# Substitutions in a minibinder against a phage head-tail adaptor protein

The target was a head-tail adaptor protein from unclassified Caudoviricetes.

Target sequence: MIDVAEAIDEEAVQVAWRTFAADTYSHGNLVPGAATPSTLWAMIQPASGRTMSDVPEGLRVEVALVGWSRTSVAVDNEIDYGGETYRVGWVKPWPMGNYTKFAMMKKVAA

Starting binder: SPPPVFSPEEAREIVDSIRRALEREGLELSEEILSELFEILMEPGILIYINIDVLFGSLDLPPEESERAVRIALEEVEKVLRRKQ

The predicted pose of the binder on its target:
């Protein structure tokens, strides 16, 4: 019996993952949310026509990597992979598979 | 990158097996979807499982019907994969 989520788990790697608190406003100024470092188990692949088939057309040129995880990854999360930092630009939960698909773009160094 | 799992002949066999199995369950796949299945089966290993799930999830089926279709499709893939080993 094959389970897609189990197949993802067998190929998953552990990566550094950062989530962010909601932005707030102080005296009319935007205060960016604080980062929380953690780890994530995800299967990660290079962007390709097939891995990006359901990614919105306007995002595809920027996407470098696609990932799958049982963890609920959110837009604007950050992930370190292969010595580079990426920003999650798109997510899609897959209700049949008990996983979230996500697409990420390379983050420009500050 | 990992090598392809299936030859074109094996991929066609699997597509035909999936078509027949799903027709027995009352689901008739369009030629466009069958062509996508063939292309998925020409992918490296793990992407086959993921992209079959994604393909059937895109068909706007009730969730339980979609899950059943994926399980049937993956069983046909597994039959041919076991034969190769």
């Amino acid at each position: 019996m094959i389970d897609v989520a189990e197949a993802i788990d067998e190929e998953a790697v552990q990566v550094a993952w950062r989530t962010f608190a909601a932005d707030t406003y102080s005296h009319g100024n935007l205060v960016p949310g604080a980062a929380t470092p953690s780890t994530l188990w995800a299967m990660i692949q290079p962007a390709s026509g097939r891995t990006m088939s359901d990614v919105p057309e306007g995002l595809r040129v920027e996407v470098a990597l696609v990932g799958w995880s049982r963890t609920s990854v959110a837009v604007d999360n950050e992930i370190d992979y292969g010595g580079e930092t990426y920003r999650v630009g798109w997510v899609k939960p897959w209700p049949m598979g008990n996983y979230t698909k996500f697409a990420m773009m390379k983050k420009v160094a500050a | 990158s990992p090598p392809p799992v299936f030859s074109p002949e094996e991929a066609r066999e699997i597509v035909d097996s999936i078509r027949r199995a799903l027709e027995r369950e009352g689901l008739e796949l369009s030629e466009e979807i069958l062509s996508e299945l063939f292309e998925i089966l020409m992918e490296p290993g793990i992407l086959i499982y993921i992209n079959i799930d994604v393909l059937f999830g895109s068909l706007d089926l009730p969730p339980e019907e979609s899950e059943r279709a994926v399980r049937i499709a993956l069983e046909e893939v597994e039959k041919v994969l076991r034969r190769k080993q």

Every structure and outcome here was computed by a model, and none has been tested experimentally.

## Trial 1: E39R/N51Q/E67P

In the starting binder, Asn51 rested against the target's Arg50, while Glu39 and Glu67 grazed the target's Arg50 and Met96, respectively. E39R/N51Q/E67P yielded a binder predicted to grip less firmly than the incumbent, the best design so far. No reliable pose emerged. Proline may have strained the binder's fourth helix, or Arg39 may have repelled the target's arginine.

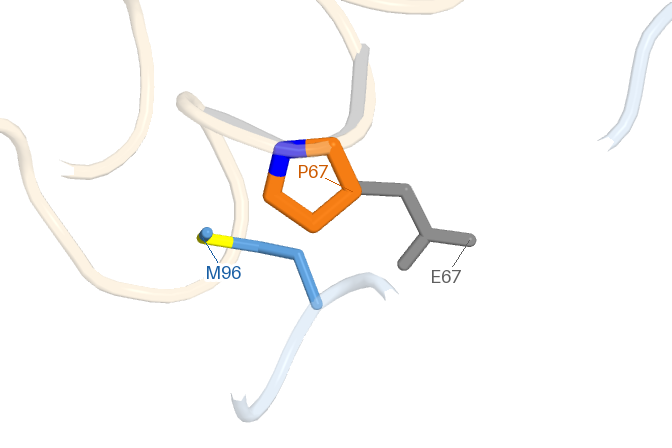
E67P near the target's Met96, overlaid on the earlier design's pose, with the old side chain gray, the new one orange and target residues blue. Dashes in these pictures mark polar contacts in a single prediction; the discussion ignores those that don't recur across predictions.

## Trial 2: I50F/V54T/E67H

The binder's Ile50 lay against the target's Ile8, Met43 and Trp68. Val54 touched the target's Trp94, and Glu67 brushed its Met96. I50F/V54T/E67H produced far tighter predicted binding, and this became the incumbent.

The pose shifted. Phe50 kept the old partners and also reached the target's Val4 and Ala7. Thr54 settled against the target's Thr51, Ser53 and Asp54 and hydrogen-bonded to its Lys101, while His67 met the target's Trp94 and Met96. Plausibly the larger ring filled a hydrophobic patch and the hydroxyl suited polar neighbours, though this trial could not divide the credit.

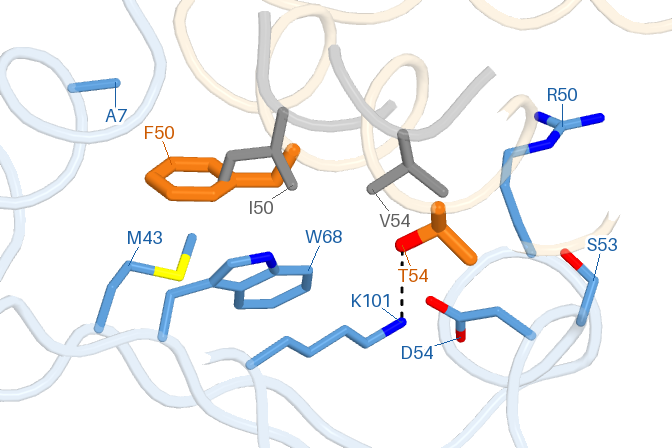
I50F and V54T among the target's Ala7, Met43, Trp68 and Lys101.

## Trial 3: F50I/N51F/H67E

The binder's Phe50 now covered that patch, Asn51 touched the target's Arg50, and His67 touched its Trp94 and Met96. The F50I/N51F/H67E variant's predicted binding fell far short of the incumbent's, with no dependable pose. Notice that two substitutions restored starting residues, so the loss need not have come from Phe51.

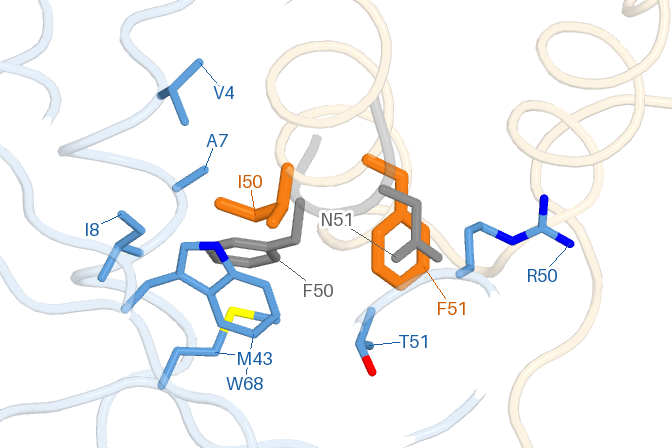
F50I and N51F with the target's Ile8, Met43, Arg50 and Trp68.

## Trial 4: F50D/S58L/P63I

Besides Phe50 on the patch, this trial changed the binder's Ser58, which touched the target's Ser53 and Asp54, and Pro63, which touched its Trp94. In silico, F50D/S58L/P63I sharply lowered affinity, and the model could not place the binder confidently. Burying a carboxylate among hydrophobic side chains was a likely cost.

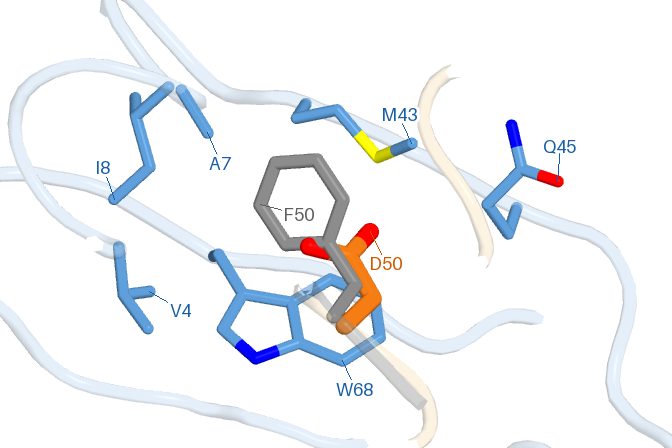
F50D, overlaid on the earlier design's pose, near the target's Ile8, Met43 and Trp68.

## Trial 5: F50L/T54V/R68K

The binder's Phe50 sat on the patch, Thr54 bonded to the target's Lys101, and Arg68 had no steady partner. F50L/T54V/R68K yielded a binder expected to grip far less firmly. Its pose was uncertain, but the loss of the ring and the hydroxyl seemed more suspect than the conservative change at 68.

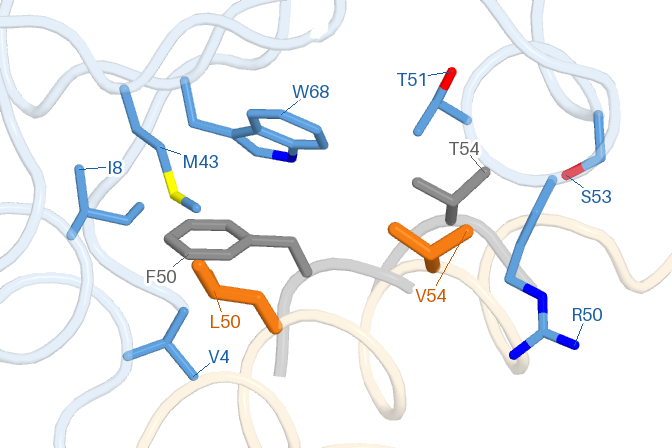
T54V and F50L with the target's Met43, Thr51, Ser53 and Trp68.

## Trial 6: I40V/L55G/E75S

The binder's Ile40 leaned on the target's Arg50, Leu55 skimmed its Ser53, and Glu75 touched its Met1. I40V/L55G/E75S produced much looser predicted binding and no trustworthy pose. All three side chains shrank, and glycine may also have destabilized the third helix, which carried the central contacts.

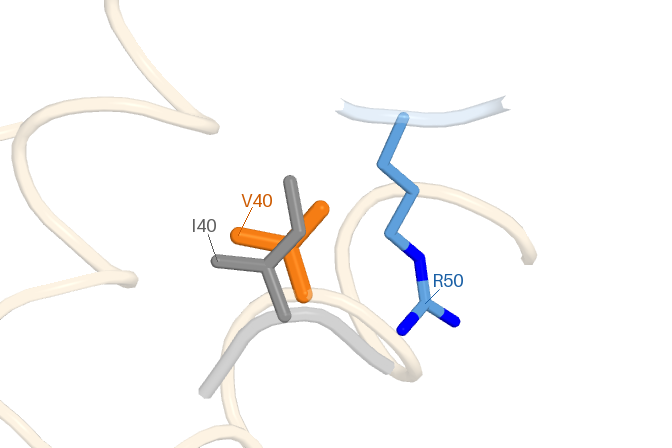
I40V beside the target's Arg50.

## Trial 7: F50L/L55K/S66H

Here the binder's Phe50 changed along with Leu55, just within reach of the target's Ser53, and Ser66, against its Trp94. In the model, F50L/L55K/S66H greatly underperformed the incumbent.

Lys55 and His66 kept the old contacts, but Leu50 held only the target's Met43 and Trp68. The binder's Glu36 and Ile40 also let go of the target's Arg50. Leucine seemed too small to span the patch.

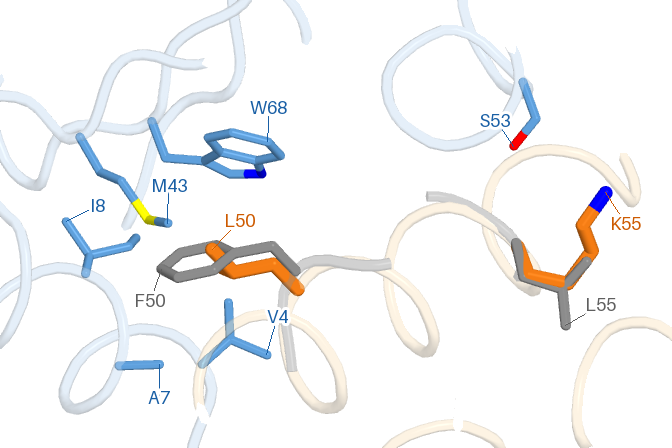
F50L and L55K with the target's Ile8, Met43, Ser53 and Trp68.

## Trial 8: F50L

What about F50L alone? The binder's Phe50 stretched from the target's Val4, Ala7 and Ile8 to its Met43 and Trp68. The substitution lowered computed affinity steeply and left no convincing pose. This isolated position 50: being hydrophobic was not enough, and the ring's breadth probably mattered.

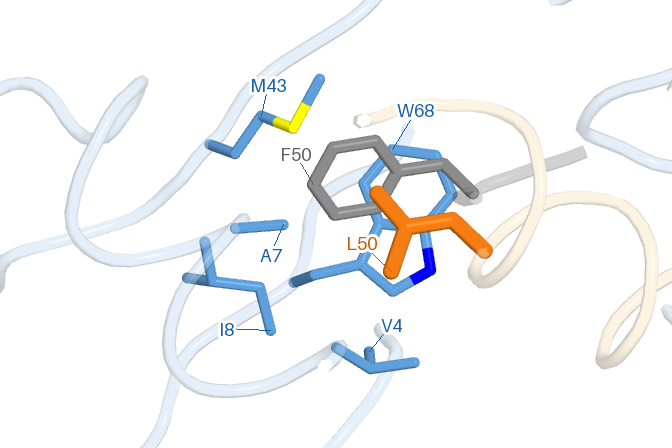
F50L with the target's Val4, Ala7, Ile8, Met43 and Trp68.

## Trial 9: N51D/T54A/P63S

The binder's Asn51, Thr54 and Pro63 engaged the target's Arg50, Lys101 and Trp94, respectively. N51D/T54A/P63S yielded a binder with a much weaker predicted grip.

Asp51 still touched the target's Arg50, but without a salt bridge. Ala54 made only a backbone hydrogen bond to the target's Ser53, and Ser63 found no lasting partner. Even the binder's Phe50 lost the target's Ala7, suggesting that the ring relied on support around it.

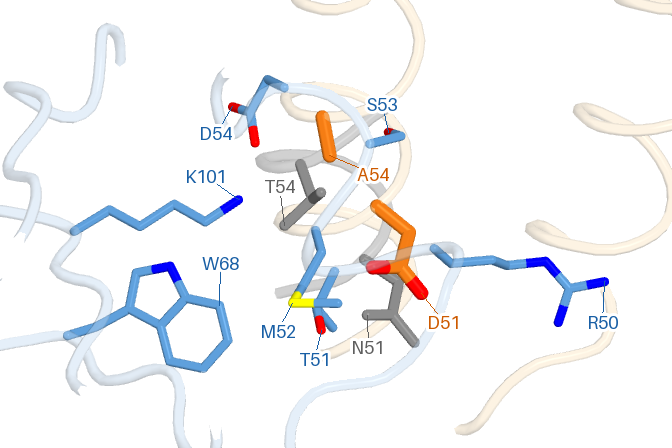
T54A and N51D with the target's Arg50, Ser53 and Lys101.

## Trial 10: Y49E/D53E/L55K

The binder's Tyr49 lay on the target's Ile2 and Ala7, and Leu55 grazed its Ser53. Binder Asp53 hydrogen-bonded to the target's Trp68 and Tyr99 and formed a salt bridge with its Lys92, despite sitting near its Asp54. Y49E/D53E/L55K produced far looser modelled binding, without a credible pose. Perhaps Glu49 put charge on a nonpolar surface, or the longer Glu53 overshot its partners.

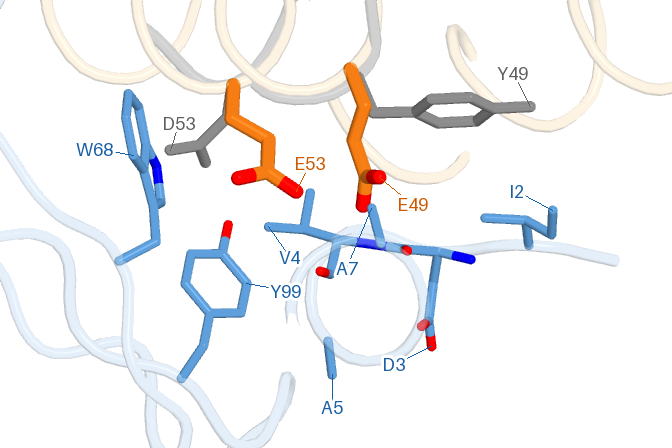
D53E and Y49E, overlaid on the earlier design's pose, near the target's Ile2, Ala7, Trp68 and Tyr99.

## Trial 11: Y49V/N51F/P63D

The binder's Tyr49 touched the target's Ile2 and Ala7, Asn51 its Arg50, and Pro63 its Trp94. Y49V/N51F/P63D outperformed the incumbent in predicted binding and took its place.

Val49 nestled against the target's Val4 and Ala7, Phe51 covered its Arg50 and Thr51, and Asp63 stayed on its Trp94. The binder's Leu74 picked up the target's Ile2, although binder Asp53 lost its salt bridge. A compact residue at 49 may have allowed a closer fit, and aromatic rings often pack well on arginine, but neither was tested alone.

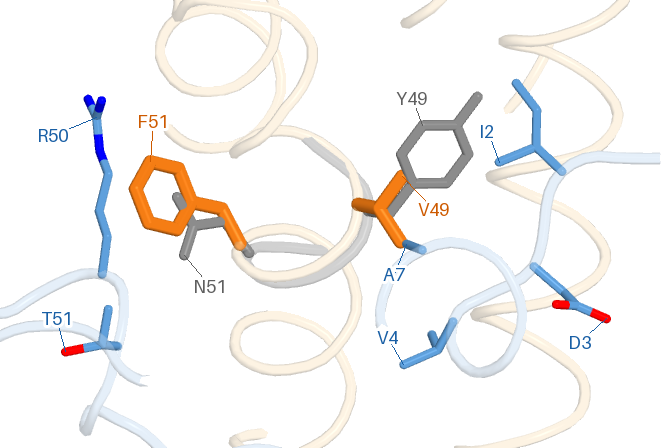
Y49V and N51F with the target's Val4, Ala7, Arg50 and Thr51.

## Trial 12: F50V

In the new incumbent, Phe50 still spanned the target's patch from Val4 to Trp68. In silico, F50V cut affinity drastically. Val50 reached only the target's Met43 and Trp68, and the binder's Asp53 lost its hydrogen bond to that tryptophan. Again, a smaller side chain apparently left the patch underfilled.

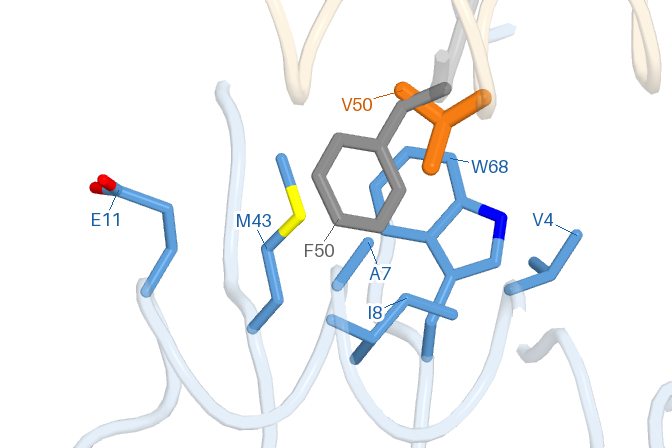
F50V with the target's Val4, Ala7, Ile8, Met43 and Trp68.

## Trial 13: I46H

The binder's Ile46, early in the third helix, rested on the target's Glu11. I46H yielded a binder predicted to grip more firmly, and it became the incumbent. His46 touched the same glutamate, so the contacts did not explain the gain. A polar imidazole may simply have been a better neighbour for a carboxylate.

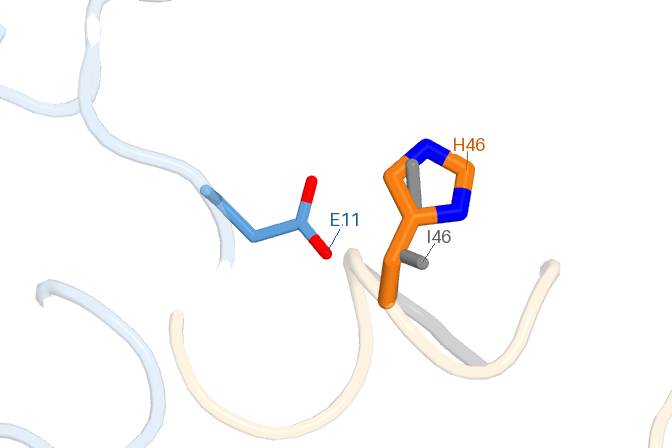
I46H beside the target's Glu11.

## Trial 14: F50L/D53I/T54N

The binder's Phe50 occupied the patch, Asp53 hydrogen-bonded to the target's Trp68 and Tyr99, and Thr54 bonded to its Lys101. F50L/D53I/T54N produced much looser computed binding, with the pose unresolved. Isoleucine could not offer aspartate's hydrogen bonds, but F50L may have been enough to explain the result.

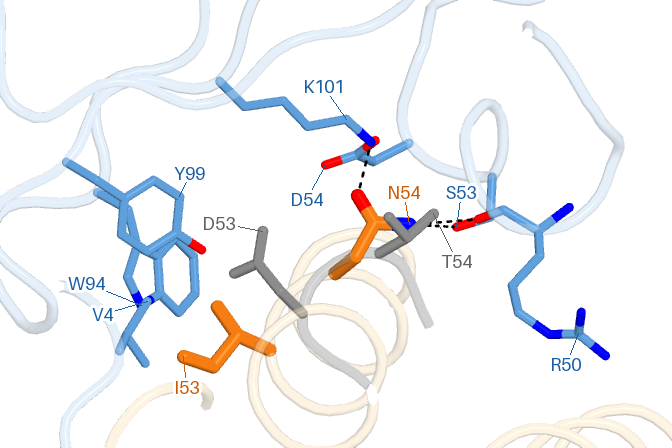
T54N and D53I with the target's Val4, Asp54, Tyr99 and Lys101.

## Trial 15: E36A/F50L/T54V

The binder's Glu36 formed a salt bridge with the target's Arg50, while Phe50 and Thr54 held the patch and the target's Lys101. The E36A/F50L/T54V variant was predicted to trail the incumbent by a wide margin.

Ala36 had no steady contact, Leu50 missed the target's Ala7, and Val54 only brushed its surroundings. Each substitution removed an interaction, so all three may have contributed.

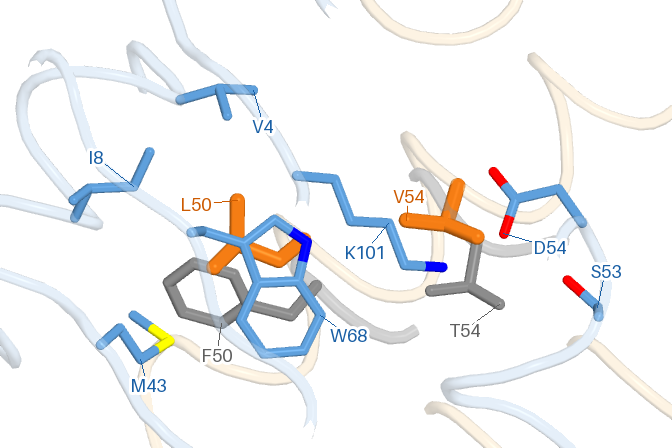
F50L and T54V with the target's Ile8, Met43, Trp68 and Lys101.

## Trial 16: F50L/D63E/E78R

Phe50 changed this time with the binder's Asp63, on the target's Trp94, and Glu78, which hydrogen-bonded to the backbone of the target's Met1 and Ile2. In silico, F50L/D63E/E78R reduced affinity greatly.

Glu63 kept its contact, but Leu50 retreated to the target's Met43 and Trp68. Arg78 touched only the target's Met1 and lost the hydrogen bonds, which probably compounded the missing ring.

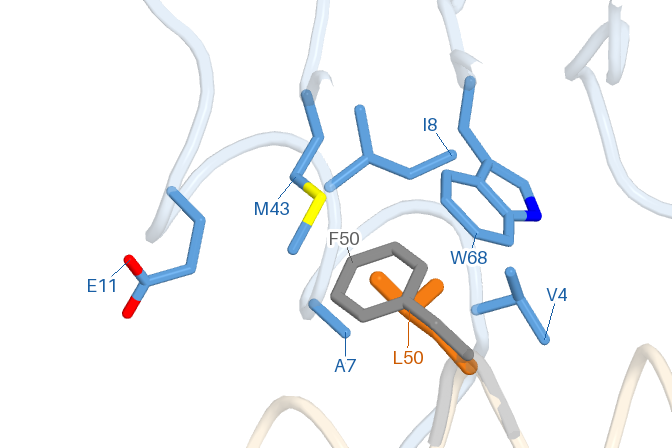
F50L with the target's Ala7, Ile8, Met43 and Trp68.

## Trial 17: V49L/T54R/H67L

The binder's Val49 sat on the target's Val4 and Ala7, Thr54 bonded to its Lys101, and His67 lay on its Trp94. V49L/T54R/H67L gave a far weaker predicted grip and no well-defined pose. One likely problem was a long, positive arginine where a small side chain had faced the target's lysine.

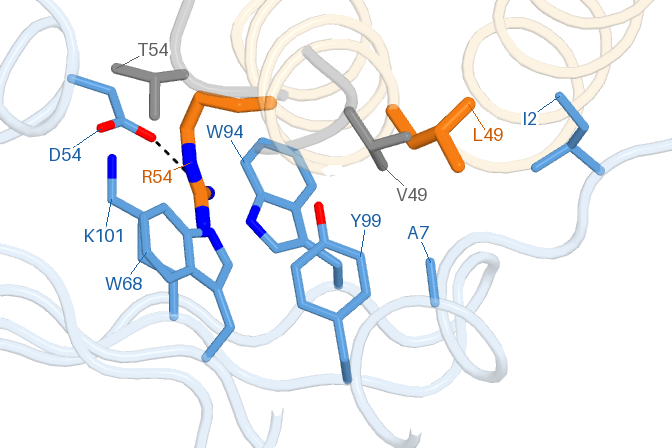
T54R and V49L with the target's Ala7, Asp54, Trp68 and Lys101.

## Trial 18: D63G

The binder's Asp63 leaned on the target's Trp94. D63G produced roughly equivalent predicted binding, so the incumbent stayed. Gly63 only grazed the tryptophan, which suggested that this side chain contributed little, and that the gain in trial 11 owed more to the other substitutions.

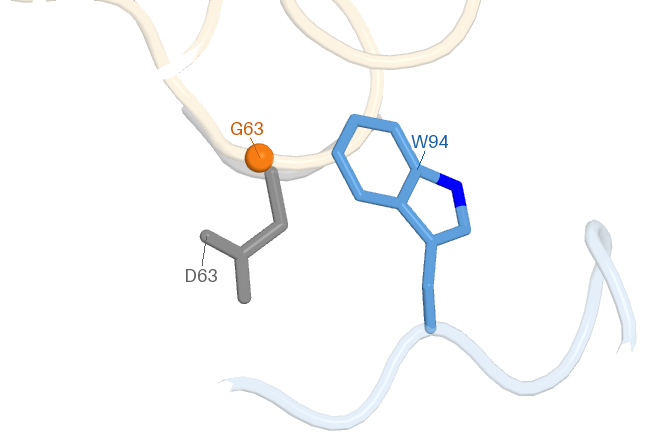
D63G beside the target's Trp94.

## Trial 19: E36D/H46T/T54V

The binder's Glu36 paired with the target's Arg50, His46 touched its Glu11, and Thr54 bonded to its Lys101. E36D/H46T/T54V underperformed the incumbent in the prediction.

Thr46 gained a hydrogen bond to the target's Glu11, but the shorter Asp36 lost the salt bridge. Val54 packed against the target's Lys101 without bonding to it, and the binder's Asp63 and Ser66 slipped off the target's Trp94. Those losses apparently outweighed the new bond.

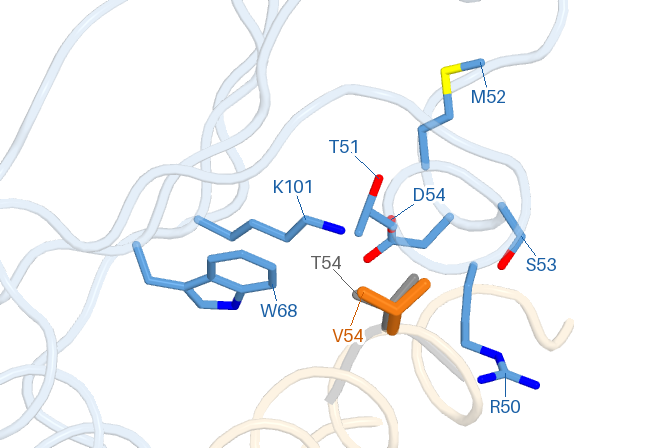
T54V with the target's Thr51, Ser53, Asp54, Trp68 and Lys101.

## The final design and what the target wants

The best design was the incumbent from trial 13, carrying I46H/Y49V/I50F/N51F/V54T/P63D/E67H. It was predicted to bind far better than the starting binder, with a confidently modelled interface.

Final binder: SPPPVFSPEEAREIVDSIRRALEREGLELSEEILSELFEILMEPGHLIVFFIDTLFGSLDLPDEESHRAVRIALEEVEKVLRRKQ

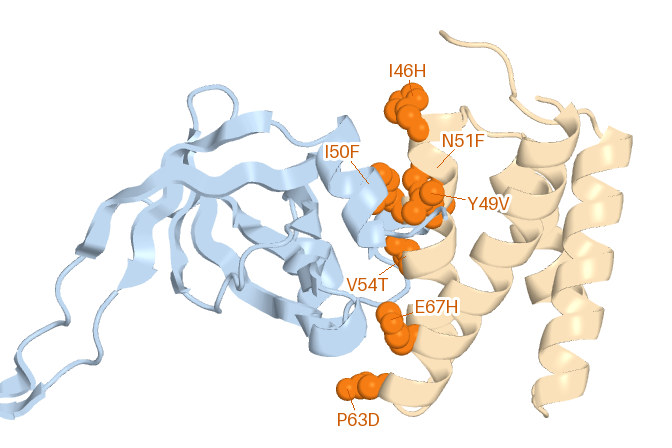
The whole final complex, with the target pale blue, the binder pale orange and side chains that differ from the start as orange spheres.

So what did the predictions favor? Above all, they favored phenylalanine at binder position 50, against the target's Ala7, Ile8, Met43 and Trp68. Leucine or valine alone was very costly there. Histidine at binder position 46, beside the target's Glu11, was the one gain traced to a single substitution.

The remaining preferences were inferred from combined changes. On the binder's third helix, the model favored a compact hydrophobe at 49, an aromatic ring at 51 against the target's Arg50, aspartate at 53 for the target's Trp68 and Tyr99, and threonine at 54 for its Lys101. Around that core, the binder's Glu36, Ile40 and Glu43 flanked the target's Arg50, Ser66 and His67 lay on its Trp94, and Leu74 and Glu78 held its amino terminus. Binder position 63 tolerated even glycine.

The predictions argued against shrinking the ring at 50 and, less directly, against putting charge on the hydrophobic patch, shortening Glu36, replacing Thr54, or placing proline or glycine in the middle of the binding helices.